Minibinder substitutions against a tautomerase family protein

The target is a tautomerase family protein from Pseudomonadota.

Target sequence: MPFVNIKIAGPALPPERIIQLQRAVTSLMAGVMRKKGELTAVLVEQTPSLAWSIGGEAVAVAAHLDVKVTEGTNSAEEKARFIADAHALLKDALGPDLPLATYVVVDEVPGNAWGYGGQTQAQRAGALSS

Starting binder: MSEELRELLERLRRAHYEALRAVLRAEMRLLRRIPGEDPEAAERVYKAAMRIFSIIRAIFDELEEALLEELRRSQ

Here is the predicted structure of the unmutated complex.
């Protein structure tokens, strides 16, 4: 159900490290955000370091994680924990030089404005209630 | 009665969260002990964790729905 987009800059991660990152994030979504792991999609994009700046300066390593979830399905405590755990995960994957200005965003989308398999989240919630 | 049901619902949600976190902590600890050259063992631990998350979520969602139904009836 959630869609996770991870952008990274720095030395290219080998395929097995990308798989490990994708699984670790899927586990965070299941274990912290209470989302269905089997419906968690994770896209990892690697970009050149020159395409990334912080404070107007190029960076040797950087990351951004954006996760889309349905609005109202997670508490403030769950989101705060996820942001902390996701940052720690990115630091473990990319090393200690990961900047403090690394953004993890929980993007809450109204249930009628997104979905999967051609149906909105609101439609899927209504079908389960009926 | 409604206040009692709301308190039970809150406690159930907290228990659900803590159960999932315990599984996550166990998974992460096990994965740290697996050599980087053994992807099949890592996959087995990951898949086991995914199954457990699914079972816990299903059970707690069912209980939560039952309490929500009772709360609607008490109003």
């Amino acid at each position: 159900m959630p869609f996770v987009n991870i952008k990274i800059a720095g030395p290219a991660l080998p395929p097995e490290r990308i798989i490990q990152l994708q699984r670790a994030v899927t586990s965070l979504m299941a274990g912290v955000m209470r989302k269905k792991g089997e419906l968690t999609a994770v896209l990892v994009e690697q970009t050149p370091s020159l395409a990334w700046s912080i404070g107007g300066e190029a960076v040797a390593v950087a990351a951004h994680l954006d996760v889309k979830v349905t609005e109202g399905t997670n508490s403030a405590e769950e989101k705060a924990r996820f942001i902390a755990d996701a940052h720690a995960l990115l630091k473990d994957a990319l090393g200690p030089d990961l900047p403090l200005a690394t953004y993890v965003v929980v993007d809450e989308v109204p249930g009628n404005a997104w979905g999967y398999g051609g149906q909105t989240q609101a439609q899927r919630a209504g079908a389960l209630s009926s | 009665m409604s206040e009692e049901l709301r308190e039970l619902l809150e406690r159930l949600r907290r228990a659900h969260y803590e159960a999932l976190r315990a599984v996550l902590r166990a998974e992460m600890r096990l994965l740290r002990r697996i050599p980087g050259e053994d992807p099949e063992a890592a996959e087995r631990v990951y898949k086991a964790a995914m199954r457990i998350f699914s079972i816990i979520r299903a059970i707690f969602d069912e209980l939560e729905e039952a309490l929500l139904e009772e709360l609607r009836r008490s109003q």

All structures and binding effects described here are computed predictions, not experimental measurements.

1. The first mutant combines M50->T and F53->M in helix 2 of the starting binder, the initial parent. M50 rests against target T26 and S27, and F53 covers target S27, A30 and G31. Predicted binding is much weaker, and the parent is kept. The binder sits differently, with T50 touching target E16 and hydrogen bonding to target Q20, which M53 also contacts. The original side chains probably help hold helix 2 in place, though their contributions cannot be separated.

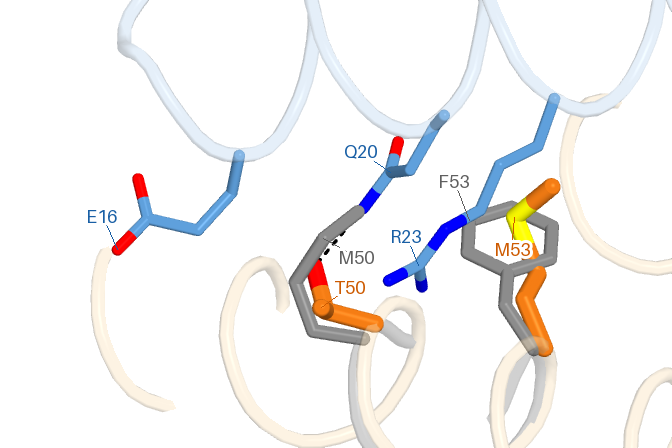
M50->T and F53->M near target E16, Q20 and R23, with the old binder overlaid on the new pose (old side chains gray, new ones orange, target residues blue). These views use one predicted model apiece and draw its polar contacts as dashes; the text follows the consensus of the predictions, so the two can differ.

2. E27->I and Y46->R replace a glutamate that hydrogen bonds to target S27 and a tyrosine lying against target R23 and T26. Predicted affinity decreases sharply. The mutant cannot be placed reliably on the target, so its contacts are unknown. Isoleucine cannot make the side-chain hydrogen bond, and arginine would bring positive charge near target R23; either could be responsible.

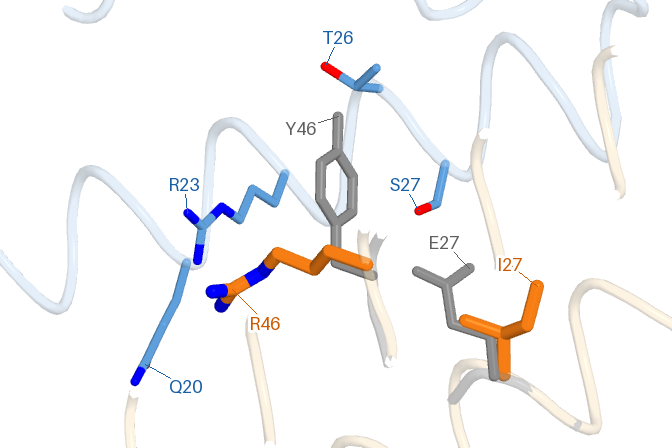
E27->I and Y46->R, with the mutant overlaid on the parent's pose beside target Q20, R23, T26 and S27.

3. R21->Y and L24->Y both fall in binder helix 1. R21 presses against the similarly charged target R81, while L24 touches target S27, L28 and G31. The predicted effect is positive, and this mutant becomes the parent. Y21 contacts target V32 and R81, hydrogen bonds to target D85, and forms a backbone-to-backbone hydrogen bond with target G31. Y24 stays against target S27 and L28, and binder Y17 gains contacts with target E77 and R81, including a hydrogen bond to the latter. Trading charge repulsion for a hydrogen-bonding ring is a plausible explanation, but neither substitution is tested alone.

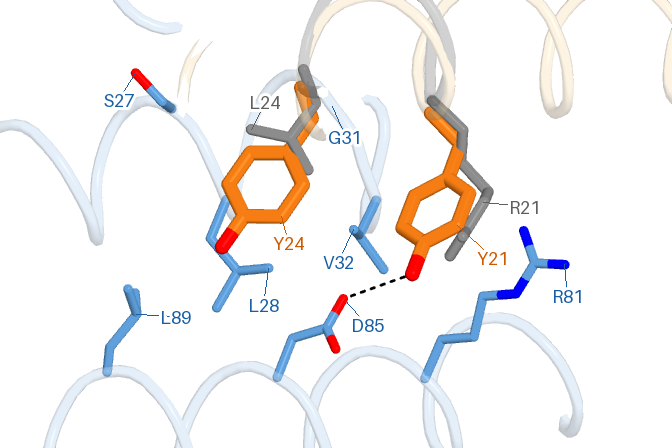
R21->Y and L24->Y with target S27, L28, G31, V32, R81, D85 and L89.

4. H16->Q changes a helix 1 histidine that only grazes target R34 in the parent. Predicted affinity is essentially unchanged, so the substitution is not carried forward. Glutamine lies more fully against R34, which suggests that a little extra contact here is worth little.

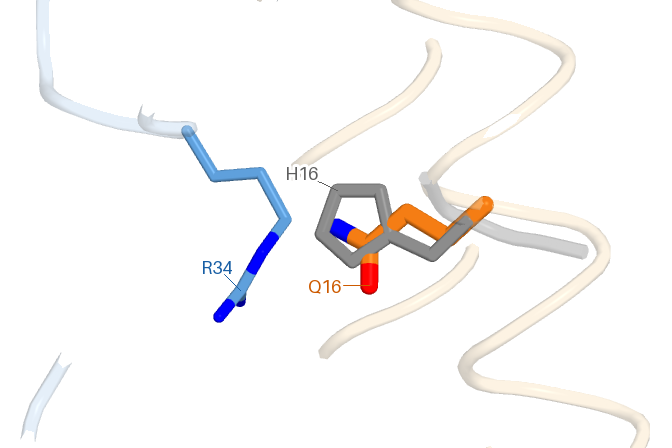
H16->Q beside target R34.

5. L20->I swaps in an isomer of the helix 1 leucine that contacts target G31 and R34. The mutant underperforms in silico by a wide margin. I20 still reaches G31 but loses R34, and binder Y21 loses its backbone hydrogen bond to target G31. New contacts from binder Y21 to target D85 and binder M50 to target A30 do not compensate. Isoleucine branches right next to the backbone, which may hinder close approach to the target's glycine.

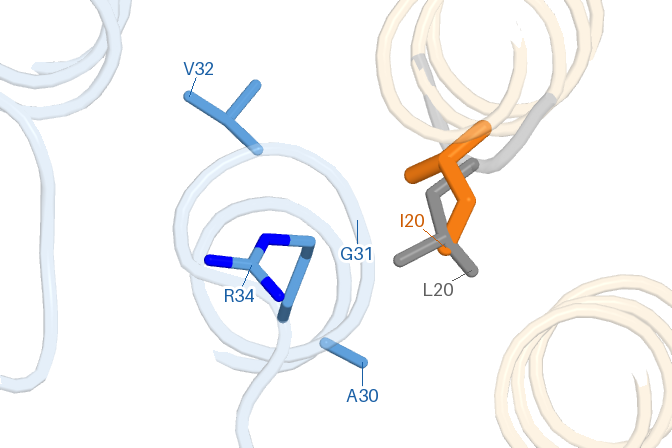
L20->I among target A30, G31, V32 and R34.

6. P39->T replaces a proline near the start of binder helix 2 that has no consistent target contact. Predicted binding is weaker. T39 just brushes target E16, and binder Y46 loses target T26, although binder E18 gains a salt bridge to target R81 and binder Y24 reaches target G31. The contacts give no clear explanation; proline may help set the start of the helix and so position the residues after it.

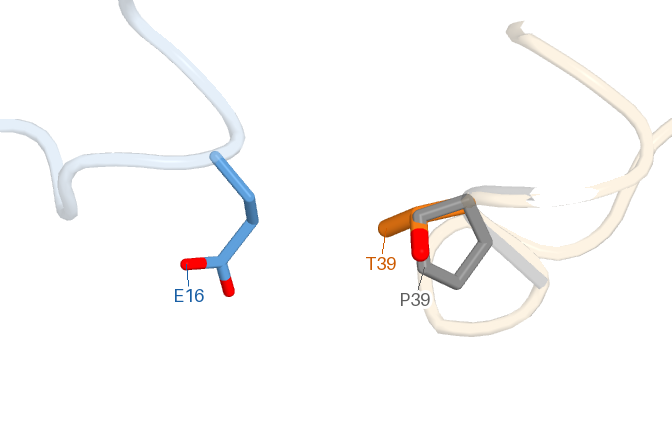
P39->T near target E16.

7. M50->H puts a polar ring where the binder's methionine meets target T26 and S27. The predicted effect is neutral, and M50 stays. Histidine keeps the T26 contact and hydrogen bonds to S27, while binder E18 pairs with target R81. These small hydroxyl-bearing target residues seem to accept either a flexible hydrophobic partner or a polar one of similar size.

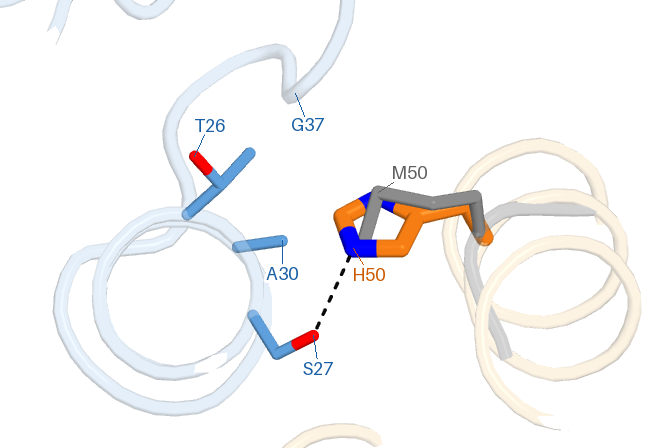
M50->H with target T26, S27, A30 and G37.

8. Y17->F removes the hydroxyl from a helix 1 tyrosine that touches target E77, E78 and R81 and hydrogen bonds to R81. By the score, the mutant is level with the parent, which is retained. F17 still lies against E78 and R81 but gives up the hydrogen bond and the E77 contact, so neither appears to contribute much.

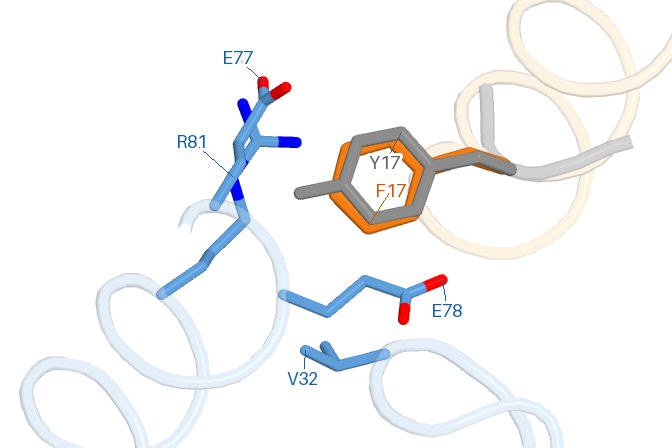
Y17->F with target V32, E77, E78 and R81.

9. H16->Q returns, now with E69->R in helix 2. Binder H16 has only a glancing contact with target R34, and E69 has no persistent partner on the target. Predicted binding stays about the same, and neither substitution is kept. Q16 again settles against R34, while R69 remains outside the interface, which probably explains why the charge reversal is tolerated.

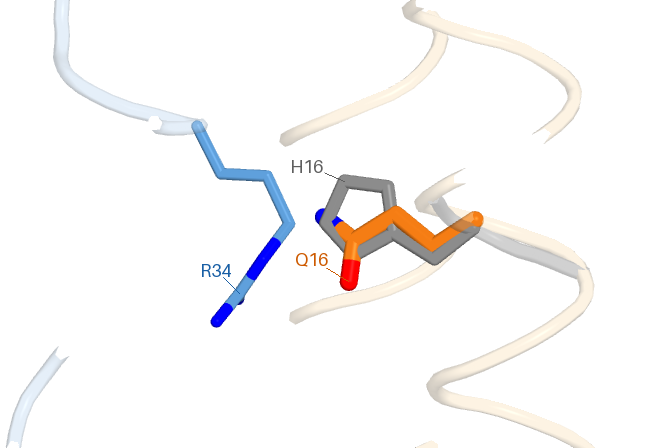
The H16->Q substitution of this mutant, next to target R34.

10. Y24->M and R32->E alter binder helix 1, where Y24 sits against target S27 and L28 and R32 lightly touches target D92. The mutant is inferior by the score. M24 contacts target S27, L28 and G31, E32 has no lasting target contact, and binder Y17 and E18 no longer sit close to target E77. The cost could come from losing the aromatic ring, from placing an acid near target D92, or from both.

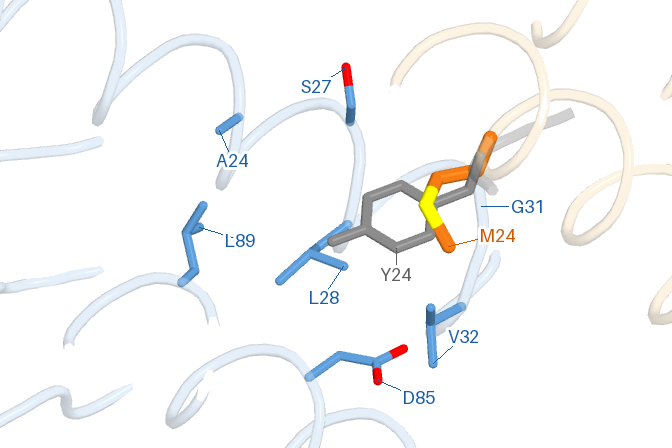
Y24->M among target A24, S27, L28, G31, V32, D85 and L89.

11. E18->Y is paired with F53->W. In the parent, E18 lies near the similarly charged target E77, and F53 spans target S27, A30 and G31. The predicted effect is strongly negative. Y18 finds no stable partner, and W53 keeps S27 and A30 but loses G31. Binder M50 trades target T26 for E38, and binder Y17 loses target E77. Tryptophan may be too bulky for this patch of small residues, although removing E18 could also matter.

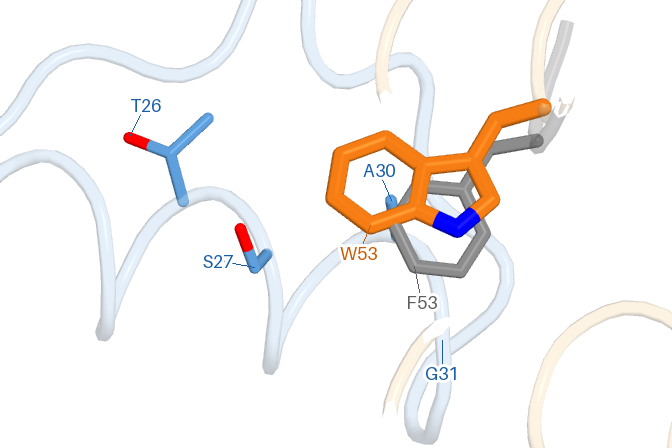
F53->W against target T26, S27, A30 and G31.

12. Y46->D puts a short acid in place of the helix 2 ring that leans on target R23 and T26. Predicted affinity decreases greatly. D46 still touches R23, but forms no salt bridge with it and does not reach T26. The likely lesson is that this position needs reach and a broad packing surface, which a complementary charge does not replace.

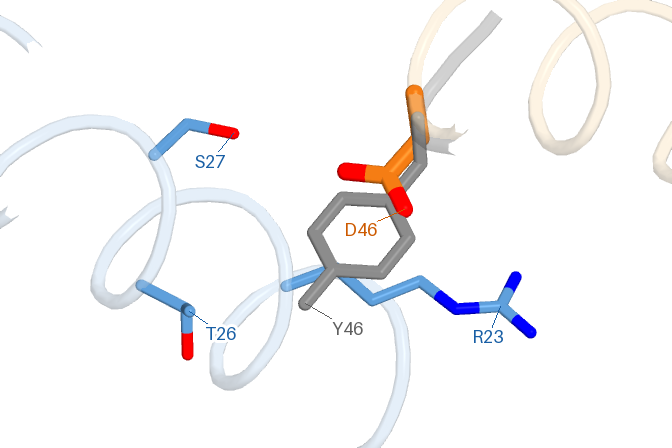
Y46->D with target R23, T26 and S27.

13. Y17->G and L20->M come together in helix 1. Y17 contacts target E77, E78 and R81, with a hydrogen bond to R81, and L20 contacts target G31 and R34. The mutant roughly matches the parent in silico and is not adopted. G17 only skims target G31 and R34, M20 keeps the leucine's contacts, and binder E18 forms a salt bridge with target R81. Unless the substitutions offset each other, the ring at 17 is dispensable and an unbranched chain is acceptable at 20.

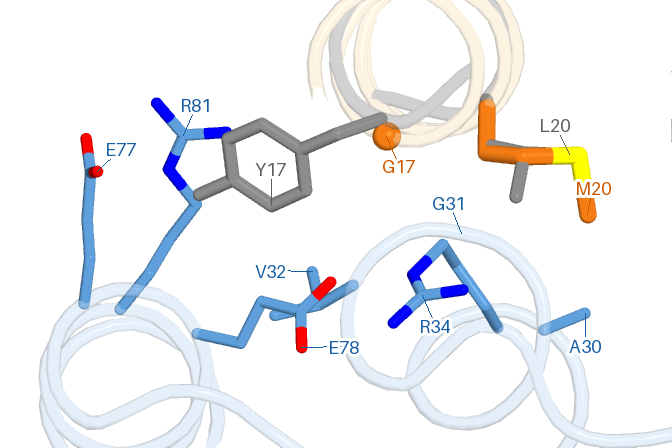
Y17->G and L20->M with target A30, G31, V32, R34, E77, E78 and R81.

14. E43->V removes a helix 2 glutamate that lies along target R23 and forms a salt bridge with it. There is no appreciable change in predicted affinity, and E43 is retained. Valine makes only marginal contact with R23. The salt bridge may be worth little because water competes well for charges at the edge of an interface.

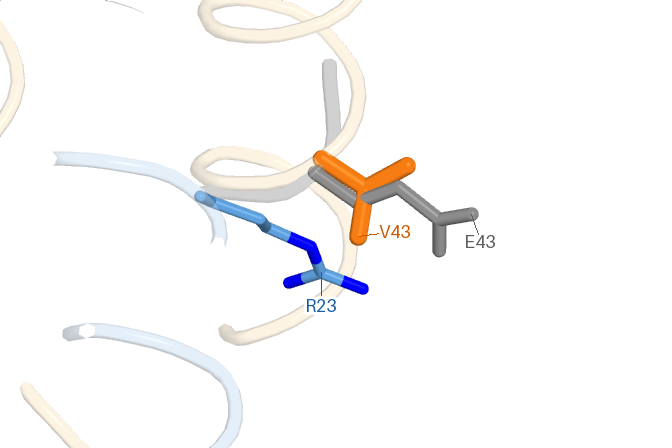
E43->V beside target R23.

15. The next mutant carries Y21->L and E27->Q. Binder Y21 touches target V32 and R81 and hydrogen bonds to target D85 and, through its backbone, G31; binder E27 hydrogen bonds to target S27. Predicted binding is weaker. L21 keeps the backbone bond and R81 but loses V32 and D85, whereas Q27 preserves the S27 bond. Binder R25 now lies near the positive target R81, binder E43 loses target R23, and binder Y46 loses target T26. The lost tyrosine interactions look like the likelier cause, though the pair does not prove it.

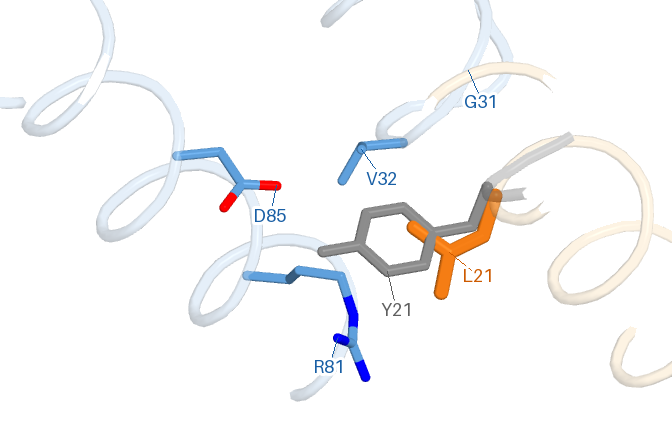
Y21->L with target G31, V32, R81 and D85.

16. L20->I is combined with Y24->W. The parent's L20 meets target G31 and R34, and its Y24 meets target S27 and L28. By the score, this mutant is far inferior. W24 spreads across target A24, S27, L28, D85 and L89 and hydrogen bonds to D85. However, I20 again misses target R34, binder Y21 again loses its backbone bond to target G31, and binder R57 comes away from target K36. The resemblance to mutant 5 points to isoleucine as the problem, leaving the value of tryptophan alone unknown.

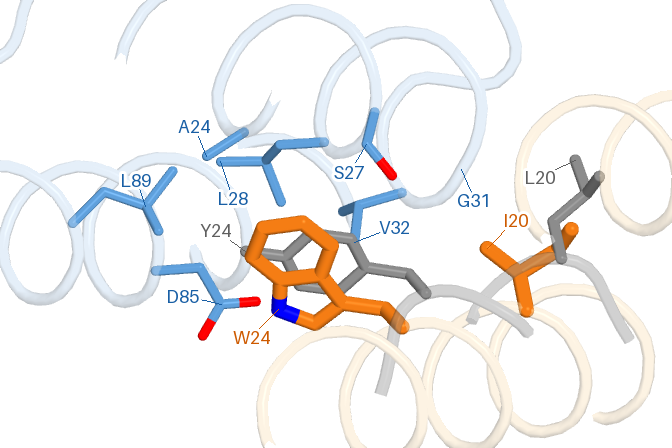
L20->I and Y24->W among target A24, S27, L28, G31, V32, D85 and L89.

17. F53->Y adds a hydroxyl to the helix 2 ring covering target S27, A30 and G31. Predicted binding is comparable to the parent's, so F53 remains. Tyrosine covers the same residues, and binder E18 gains the salt bridge to target R81. The six-membered ring apparently provides the fit, with the hydroxyl making little difference.

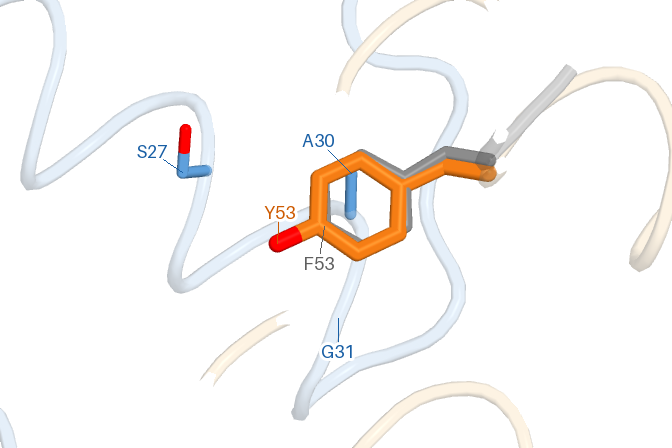
F53->Y against target S27, A30 and G31.

18. Y17->M puts a flexible thioether side chain in place of the tyrosine that contacts target E77, E78 and R81 and hydrogen bonds to R81. Predicted affinity increases, making this mutant the new parent. M17 stays against E77 and E78 but leaves R81, which forms a salt bridge with binder E18, and binder Y21 adds packing against target D85. That salt bridge also appears in mutants with no predicted gain, so it is unlikely to be the whole reason. Methionine may fit beside the target glutamates more easily than a rigid ring while offering contact that glycine cannot.

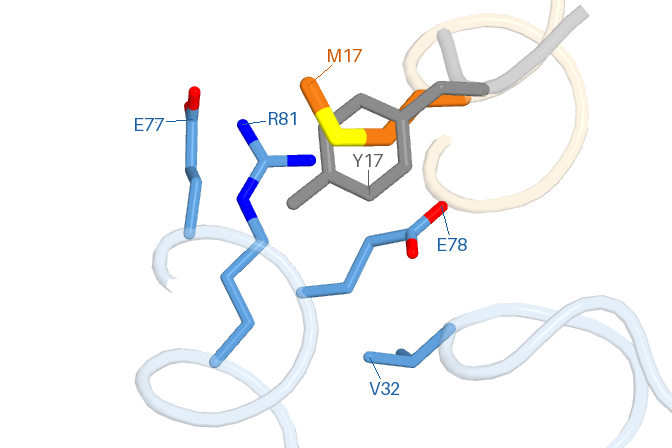
Y17->M with target V32, E77, E78 and R81.

19. E27->P replaces the helix 1 glutamate that hydrogen bonds to target S27. The mutant heavily underperforms its parent in silico and is dropped. P27 makes no sustained target contact. Binder Y21 and Y24 lose their packing against target D85, Y24 picks up target G31 and V32, and binder E43 loses packing against target R23. Proline lacks the backbone NH needed within a helix, so distortion probably adds to the cost of the missing hydrogen bond.

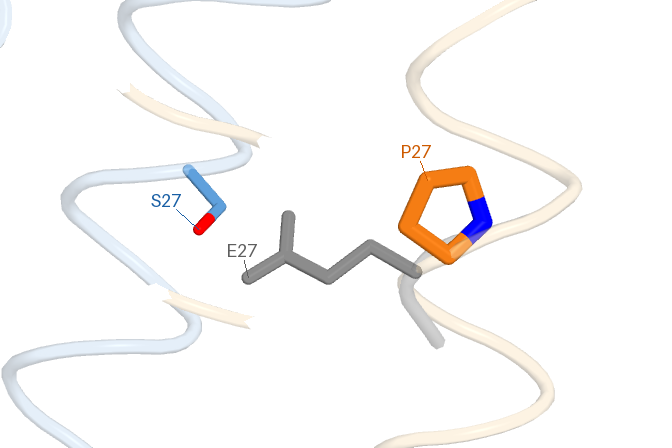
E27->P beside target S27.

The best design overall is mutant 18, which carries Y17->M, R21->Y and L24->Y. Its predicted binding is much stronger than the starting binder's, and its interface is modelled with confidence.

Final binder: MSEELRELLERLRRAHMEALYAVYRAEMRLLRRIPGEDPEAAERVYKAAMRIFSIIRAIFDELEEALLEELRRSQ

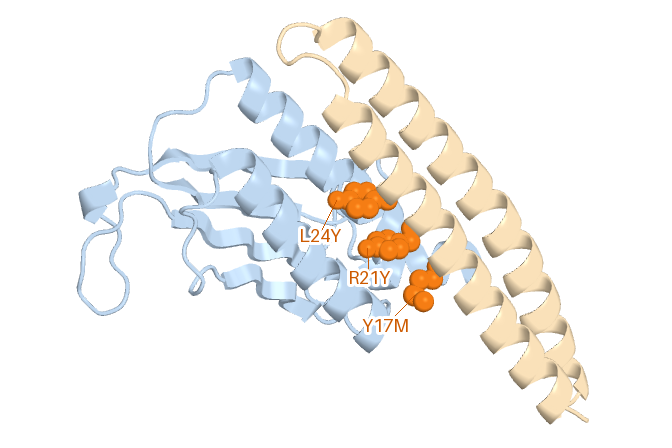
The whole final complex, with the target pale blue, the binder pale orange and the side chains changed from the start as orange spheres.

The predictions favor a binder whose two helices fit closely around the target helix running through R23, T26, S27, A30 and G31. On binder helix 1, position 20 suits leucine, and possibly methionine, against target G31 and R34. Tyrosines at 21 and 24 are favored as a pair, the first reaching target V32, R81 and D85 and the second covering target S27 and L28. Methionine is the best residue tried at 17, beside target E77 and E78, and position 27 appears to want a helix-compatible side chain that can hydrogen bond to target S27.

On binder helix 2, the predictions favor tyrosine at 46 against target R23 and T26, methionine or histidine at 50, phenylalanine or tyrosine at 53, and keeping the proline at 39. Binder positions 16, 43 and 69 tolerate the substitutions tried.

The clearest things to avoid in the binder, by these predictions, are isoleucine at 20, proline at 27 and aspartate at 46. Arginine at 21 or 46, threonine at 50, and methionine or tryptophan at 53 are also suspect, though that evidence comes only from paired substitutions. Across these mutants, predicted affinity seems to depend more on side-chain shape and intact helices than on adding a salt bridge or hydrogen bond.